Target, a DUF262 domain-containing protein from a Spirochaetota bacterium: MSQNKQLNRIKWKYVQKVNIPTNVKNFLWDEDTVAPLEKLILRVLQYGNFDQIKYIYSTYPEETTDIINRYSDIRRGVKFWIVYWNKLHGHKYH

Starting binder, a nanobody numbered sequentially along its chain: DVQLVESGGGVVQPGGSLRLSCVASGYTAGIRVTGWYRQAPGKEREKVAHIEELNNTLYADSAKGRFTISRDESKNTVYLQMNSLRPEDTAAYYCRAIDNYRLESYWGQGTLVTVSS

Structure prediction before any mutation:
């Protein structure tokens, strides 16, 4: 029987610890040098400026896209940029 | 223009190994190969392995423990070492690169991997 334990287990789908890039380290005030990937992305989407959000999207495009689709509290402007960038990346150029 | 050239595909038996290579050439300033994707017949393209500038790596669940992505900076080449291959790994494998401005992705033409007895 599937339970709605997603509320507890869903802190991180992307649980792998990754080295925190220096340019966003201040958003991970509760970590030392590594963080779960999903936490890193969420913090950048929540607190980052445009360039930091572009950086995290460019580095982890599929994971960022999956995250904006799973979290309802992502700022609407940020969701717009990610959706827009996904359409641009879908264009064939070579 | 940027060109990505995959190589190393072929036909192998289950349990075999292949090493894929992706070389970026042409105008490559600000372009970084970031990963490997695959597409089996009738399926959507899926990420298999990812590598970024801090050498953080990610793997699809189906690839963990069997595939290793690595980068040789001196050769501008990204590798995918595939071990313990299974019939379900049969697909066209593509490498992907992203530019510094994060507005475009580049794909190679693909290299075919067939795992069958």
């Amino acid at each position: 029987m599937s339970q709605n334990k997603q509320l507890n287990r869903i802190k991180w789908k992307y649980v792998q610890k990754v080295n925190i890039p220096t340019n966003v380290k201040n958003f991970l005030w509760d970590e030392d040098t590594v963080a779960p990937l999903e936490k890193l992305i969420l913090r950048v989407l929540q607190y980052g400026n445009f360039d930091q959000i572009k950086y995290i999207y460019s580095t982890y495009p599929e994971e960022t896209t999956d995250i904006i689709n799973r979290y309802s509290d992502i700022r609407r402007g940020v969701k717009f940029w990610i959706v827009y960038w996904n359409k641009l990346h879908g264009h064939k150029y070579h | 223009d940027v060109q990505l050239v995959e190589s190393g595909g072929g036909v192998v038996q289950p349990g075999g190994s292949l090493r894929l290579s992706c070389v970026a050439s042409g105008y490559t300033a600000g372009i970084r190969v970031t990963g490997w994707y695959r597409q089996a017949p009738g399926k959507e393209r899926e990420k298999v392995a990812h590598i970024e500038e801090l050498n953080n790596t990610l793997y699809a669940d189906s690839a963990k423990g069997r595939f290793t992505i690595s980068r040789d900076e001196s050769k501008n080449t990204v590798y995918l070492q595939m071990n313990s291959l299974r019939p379900e790994d049969t697909a066209a494998y593509y490498c992907r690169a992203i530019d510094n401005y994060r507005l475009e992705s580049y794909w190679g033409q693909g290299t075919l991997v067939t795992v069958s007895s």

The site spans the target's Q16–P21 segment, the largely helical stretch from K54 to E63, and a helix bearing W85 and H89. The nanobody meets it with CDR2, CDR3 and part of its framework. All structures and mutation effects here come from computer prediction, not measurement. Each mutant is built on and compared with the reference, the best design so far.

## Mutant 1

What does L103N/S105H do in CDR3?

Prediction: Binding is weaker. Binder L103 packs against target W85, and binder S105 hydrogen-bonds to target H89. The mutant cannot be placed reliably. Polar asparagine may be a poor partner for tryptophan, but either mutation could be responsible.

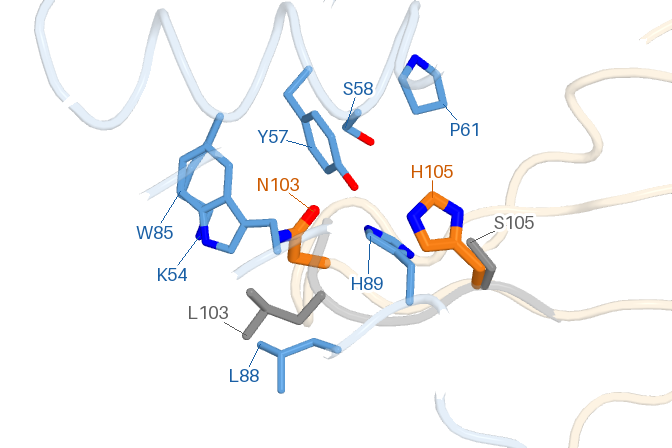
L103N/S105H overlaid on the reference pose near target W85 and H89, with old side chains gray, new ones orange and target residues blue. The close-ups each come from a single predicted structure, whose polar contacts are dashed; the text follows the consensus of the predictions, so the two can differ.

## Mutant 2

How does N56Q/L103F, in CDR2 and CDR3, compare?

Prediction: It scores below the reference. Binder N56 lies against target V18 and N19, hydrogen-bonding to the latter's backbone and side chain. Longer glutamine may overshoot these partners, and phenylalanine adds bulk near target W85, but no dependable pose emerges to check either idea.

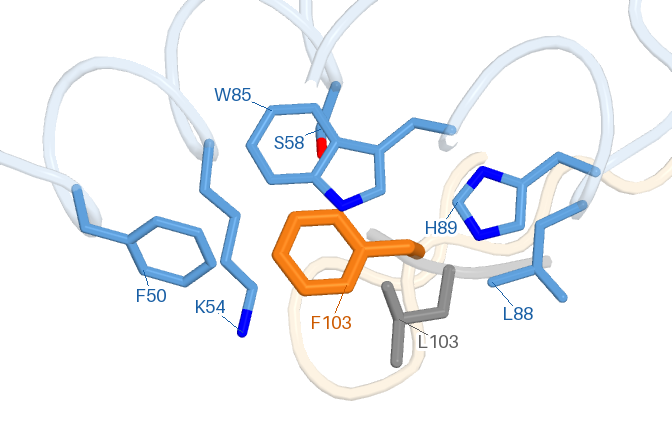
L103F with target K54, S58, W85 and H89.

## Mutant 3

What follows from T57N/D99T/Y106N?

Prediction: The calculation disfavors it. In the reference, binder T57 makes a backbone hydrogen bond to target Q16, binder Y106 rests on target H94, and binder D99 has no lasting partner. Losing the ring at 106 could matter, though the mutant's placement is too uncertain to tell.

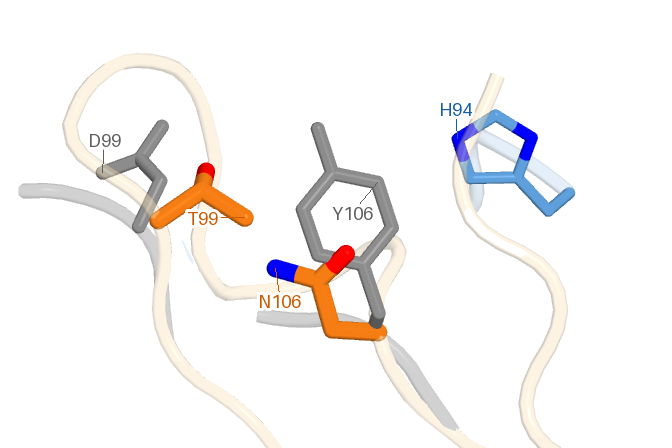
Y106N and D99T overlaid on the reference pose, with target H94.

## Mutant 4

What is expected of L54V/R96I/D99S?

Prediction: Affinity is expected to fall, and the binding mode is unresolved. Isoleucine cannot reproduce the salt bridge from binder R96 to target E62, while valine shortens the binder side chain lying on target N19 and P21. Both are plausible costs.

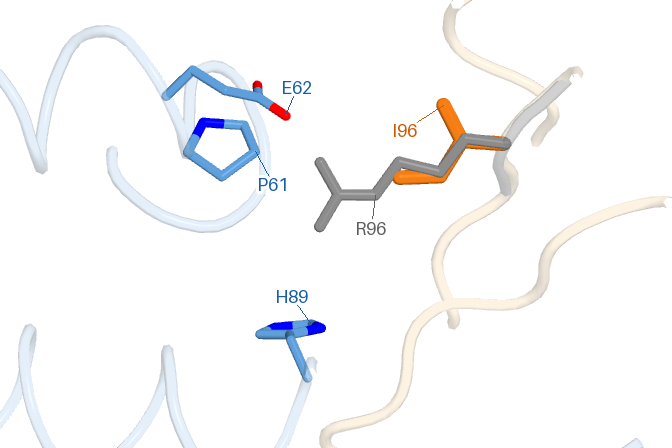
R96I overlaid on the reference pose near target P61, E62 and H89.

## Mutant 5

How does L54D/T57K/R102K fare?

Prediction: The set is predicted to be harmful, with no trustworthy pose. Binder T57 and R102 bond to target Q16 and H89 through backbone, which lysine could in principle preserve. Putting a charge where binder L54 covers target P21 is one possible cause.

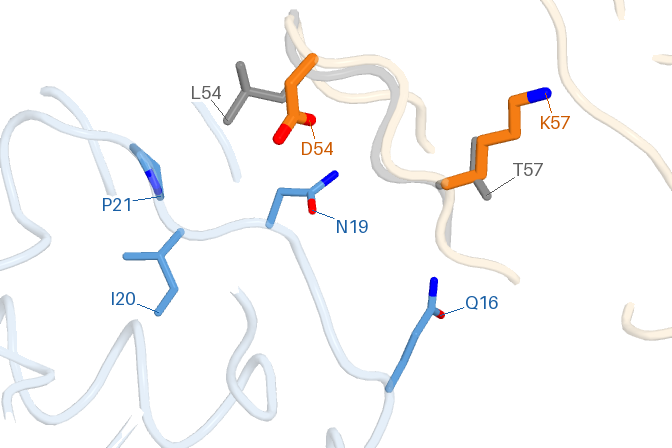
L54D/T57K overlaid on the reference pose near target Q16, N19 and P21.

## Mutant 6

What does N100T do in CDR3?

Prediction: Predicted binding is much stronger, and this becomes the reference. Binder N100 has no consistent partner, and threonine only grazes target K54 and S58. Elsewhere, binder E53 now packs on target Y55, and binder N56 hydrogen-bonds to target Y60. The direct contacts hardly explain so large a gain. Threonine, with its branched side chain, may steady the loop.

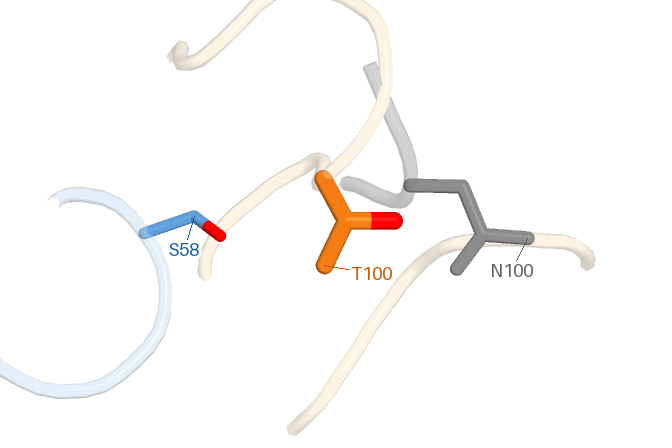
N100T beside target S58.

## Mutant 7

How does L103A affect the interface?

Prediction: It is expected to reduce affinity. In the current reference, binder L103 packs among target K54, Y57, S58 and W85. Alanine keeps only the first of these, adding a backbone hydrogen bond to target H89. The nanobody shifts, and CDR2 loses contacts with target T59 and Y60. A methyl group seems too small for this space.

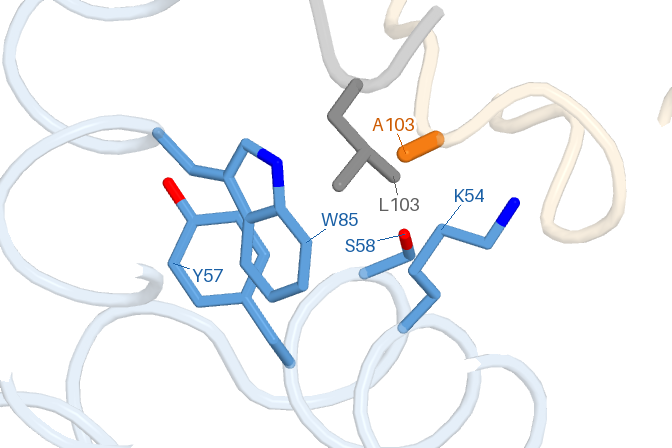
L103A among target K54, Y57, S58 and W85.

## Mutant 8

Where does N56S/R96N/Y106E stand?

Prediction: It scores far below the reference and has no reliable pose. Serine shortens binder N56, which links target V18, N19 and Y60. The other mutations remove the binder's R96 salt bridge to target E62 and put an acid at 106, which only brushed target K92. A more negative binder may suit target E62 and E63 poorly, but the effects cannot be separated.

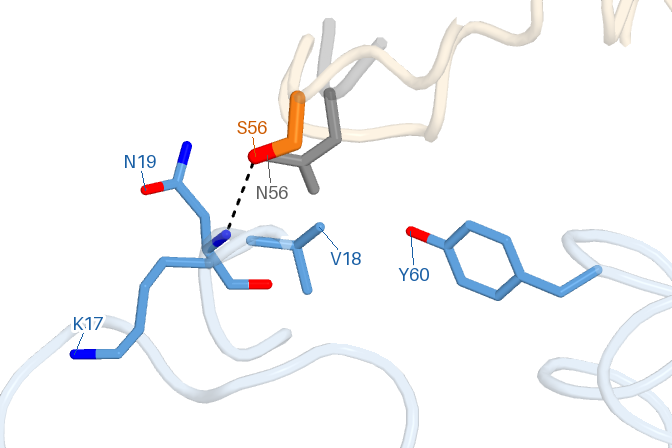
N56S with target V18, N19 and Y60.

## Mutant 9

What happens with L54P/L103F?

Prediction: Predicted binding weakens. Proline gives up binder L54's contacts with target N19 and P21. Phenylalanine keeps the leucine's partners at 103 and also reaches target H89, but the pose moves and hydrogen bonds from binder H50 and E53 to target T59 and Y55 disappear. The CDR2 losses may outweigh any extra CDR3 packing.

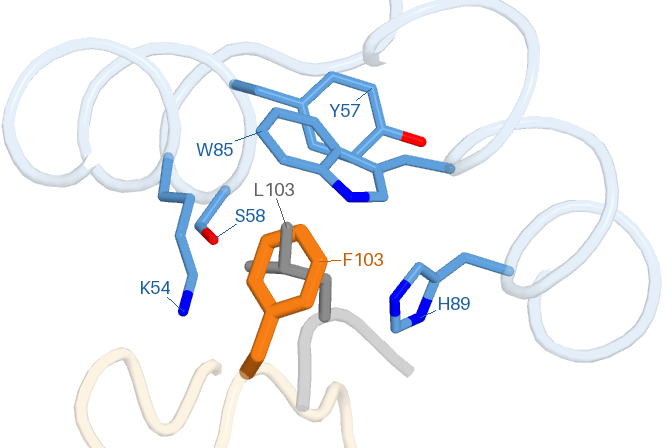
L103F among target Y57, S58, W85 and H89.

## Mutant 10

How does I98D/S105A in CDR3 compare?

Prediction: The calculation strongly disfavors it and finds no convincing placement. Binder I98 packs on target S58, whereas binder S105 now only skims target H89. Burying a carboxylate in place of isoleucine is the likelier cost, though it is not tested alone.

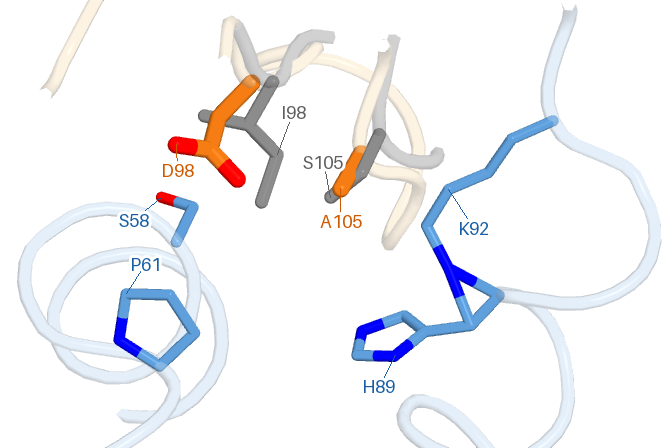
I98D/S105A overlaid on the reference pose near target S58, P61 and H89.

## Mutant 11

What does I98P do?

Prediction: It is predicted to be very harmful. Proline touches target S58 as isoleucine does, so the local contact does not explain the drop. The nanobody shifts, and binder H50, E52 and N56 lose contacts with target T59 and Y60. Proline restricts the backbone and may distort CDR3.

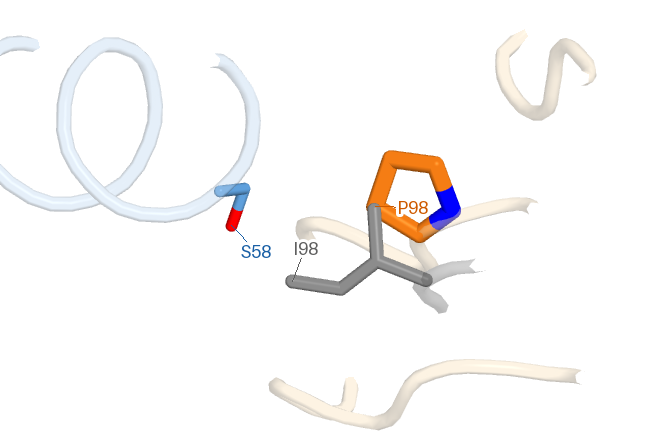
I98P beside target S58.

## Mutant 12

What is expected of T34M/S105Y, in CDR1 and CDR3?

Prediction: The pair is expected to enhance affinity and is carried forward. Binder position 34 has no stable target contact before or after. At 105, serine's slight touch on target H89 gives way to tyrosine packing on both H89 and P61. The pose adjusts, bringing binder V33 onto target T59 while some CDR2 contacts lapse. Ring-against-ring packing is an appealing explanation, but methionine may contribute indirectly.

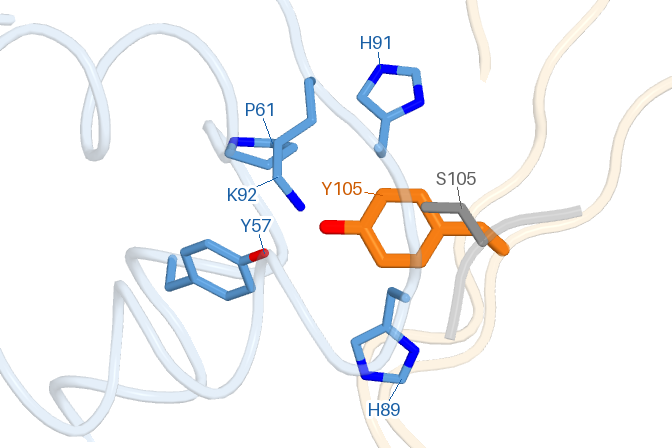
S105Y with target Y57, P61 and H89.

## Mutant 13

How does L54F in CDR2 fare?

Prediction: It scores below the reference. Phenylalanine stays on target P21 but trades leucine's packing on target N19 for a backbone hydrogen bond. Binder E52 also gains a hydrogen bond to target Y60. These contacts do not clearly account for the decline, though a rigid ring may fit here less well than leucine.

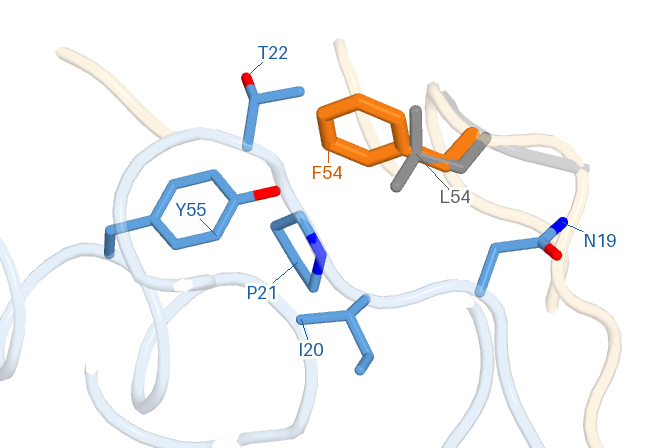
L54F beside target N19 and P21.

## Mutant 14

What follows from V33I/L54S/T100Y?

Prediction: Predicted binding is far weaker. Isoleucine keeps binder V33's contact with target T59, and tyrosine at 100 spreads from target S58 onto K54 and Y55. Serine, however, lets go of target N19 and P21, and binder E53, N56 and L58 each lose a contact. Either the smaller residue at 54 or the bulkier one at 100 could be loosening CDR2.

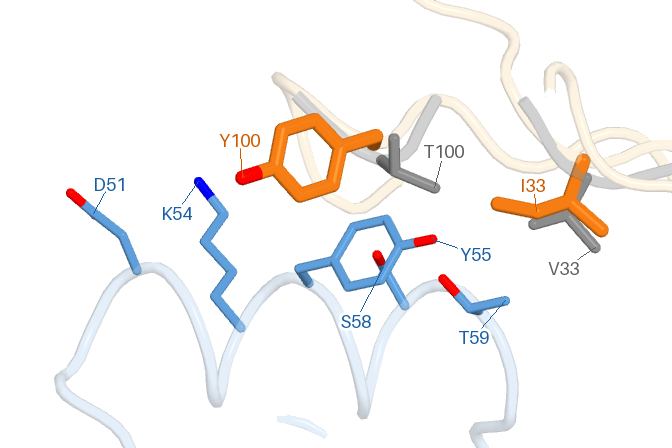
T100Y and V33I with target K54, Y55, S58 and T59.

## Mutant 15

What does E52A do in CDR2?

Prediction: The calculation favors it, making it the new reference. Binder E52 presses against target T59 and Y60, which alanine only brushes. Nearby, binder L54 leaves target P21 and gains a backbone hydrogen bond to target N19. The glutamate had no salt bridge, so removing it may spare the cost of stripping water from an unpaired charge.

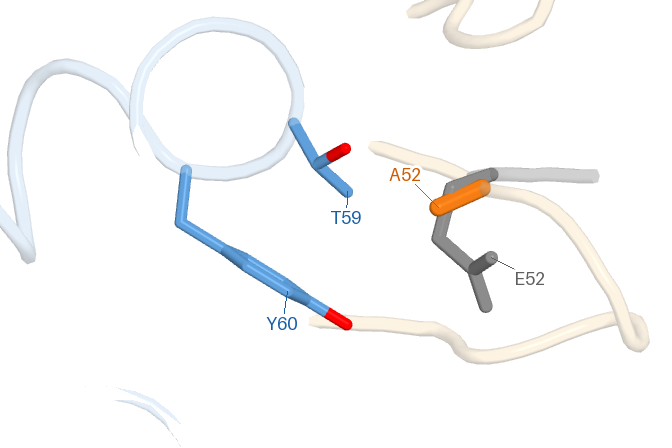
E52A beside target T59 and Y60.

## Mutant 16

Where does R32K/Y101S/Y105F stand?

Prediction: It scores above the reference and replaces it. Binder position 32 still makes no regular target contact. Serine at 101 keeps the backbone hydrogen bond to target K54, which evidently needs no ring. Phenylalanine at 105 retains target P61 and H89 and adds Y57. Dropping the hydroxyl may let it sit more snugly, although the gain belongs to the three mutations together.

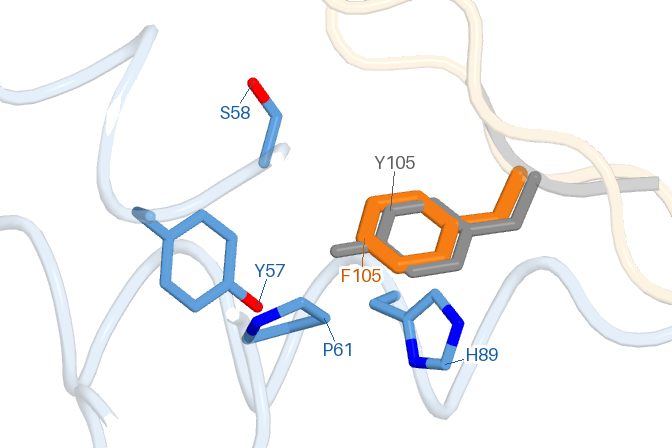
Y105F among target Y57, P61 and H89.

## Mutant 17

How does R96L/L103F in CDR3 compare?

Prediction: It is expected to reduce affinity, so the reference stays. Leucine at 96 loses the salt bridge to target E62, and phenylalanine at 103 reaches no new partners. Binder I98 slips off target P61, and binder S101 loses its bond to target K54, although the framework gains some packing. The missing charge pair is a likely cost, but neither mutation is isolated.

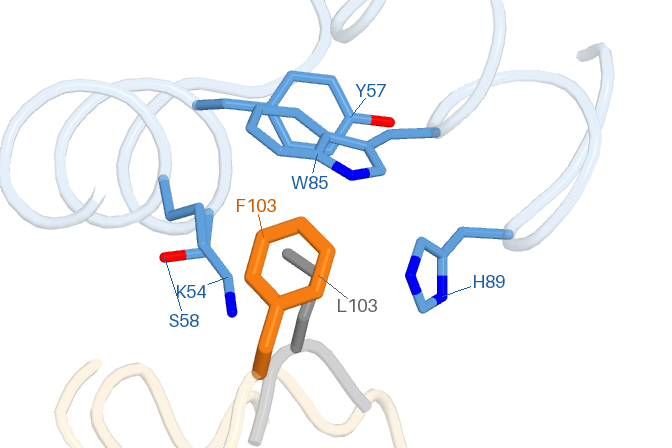
L103F among target K54, Y57, S58 and W85.

## What the target wants

The best design overall is mutant 16, which carries R32K/T34M/E52A/N100T/Y101S/S105F. It scores far above the starting binder and has a confidently modelled interface.

Final sequence: DVQLVESGGGVVQPGGSLRLSCVASGYTAGIKVMGWYRQAPGKEREKVAHIAELNNTLYADSAKGRFTISRDESKNTVYLQMNSLRPEDTAAYYCRAIDTSRLEFYWGQGTLVTVSS

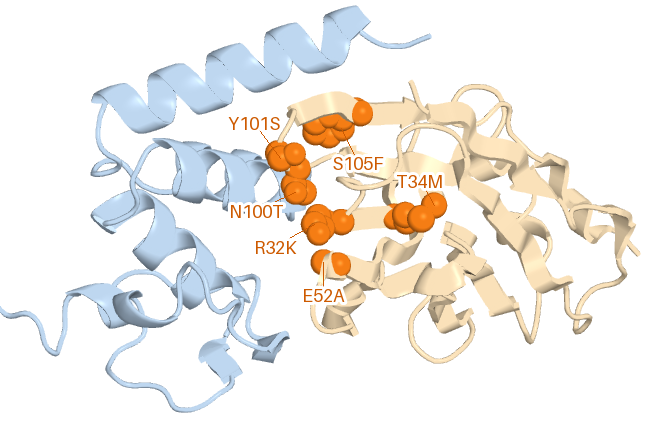
The final complex, with the target pale blue, the binder pale orange and side chains that differ from the start as orange spheres.

The predictions favor a CDR3 that lays nonpolar side chains across the target's helices. Binder I98 covers target S58 and P61, binder L103 sits among target K54, Y57, S58 and W85, and binder F105 packs against target Y57, P61 and H89. Threonine is preferred to asparagine at binder position 100, while 101 contributes through its backbone.

The target's acidic E62 and E63 appear to want positive partners. Binder K47 pairs with both and binder R96 with E62, which also accepts a hydrogen bond from binder Y37. Every mutant that replaces R96 is disfavored, though each carries other mutations too.

In CDR2, the predictions favor small, uncharged alanine over glutamate at 52, facing target T59 and Y60. They also support keeping binder L54 and hydrogen-bonding N56 against target N19. Binder L58, never mutated here, adds packing on target Q16, L37, Y60 and E63.

The clearest mutations to avoid, each disfavored on its own, are I98P, L103A and L54F. Aspartate at binder position 98, tyrosine at 100 and phenylalanine at 103 are suspect but tested only in combinations. Extra bulk and new contacts do not by themselves strengthen predicted binding.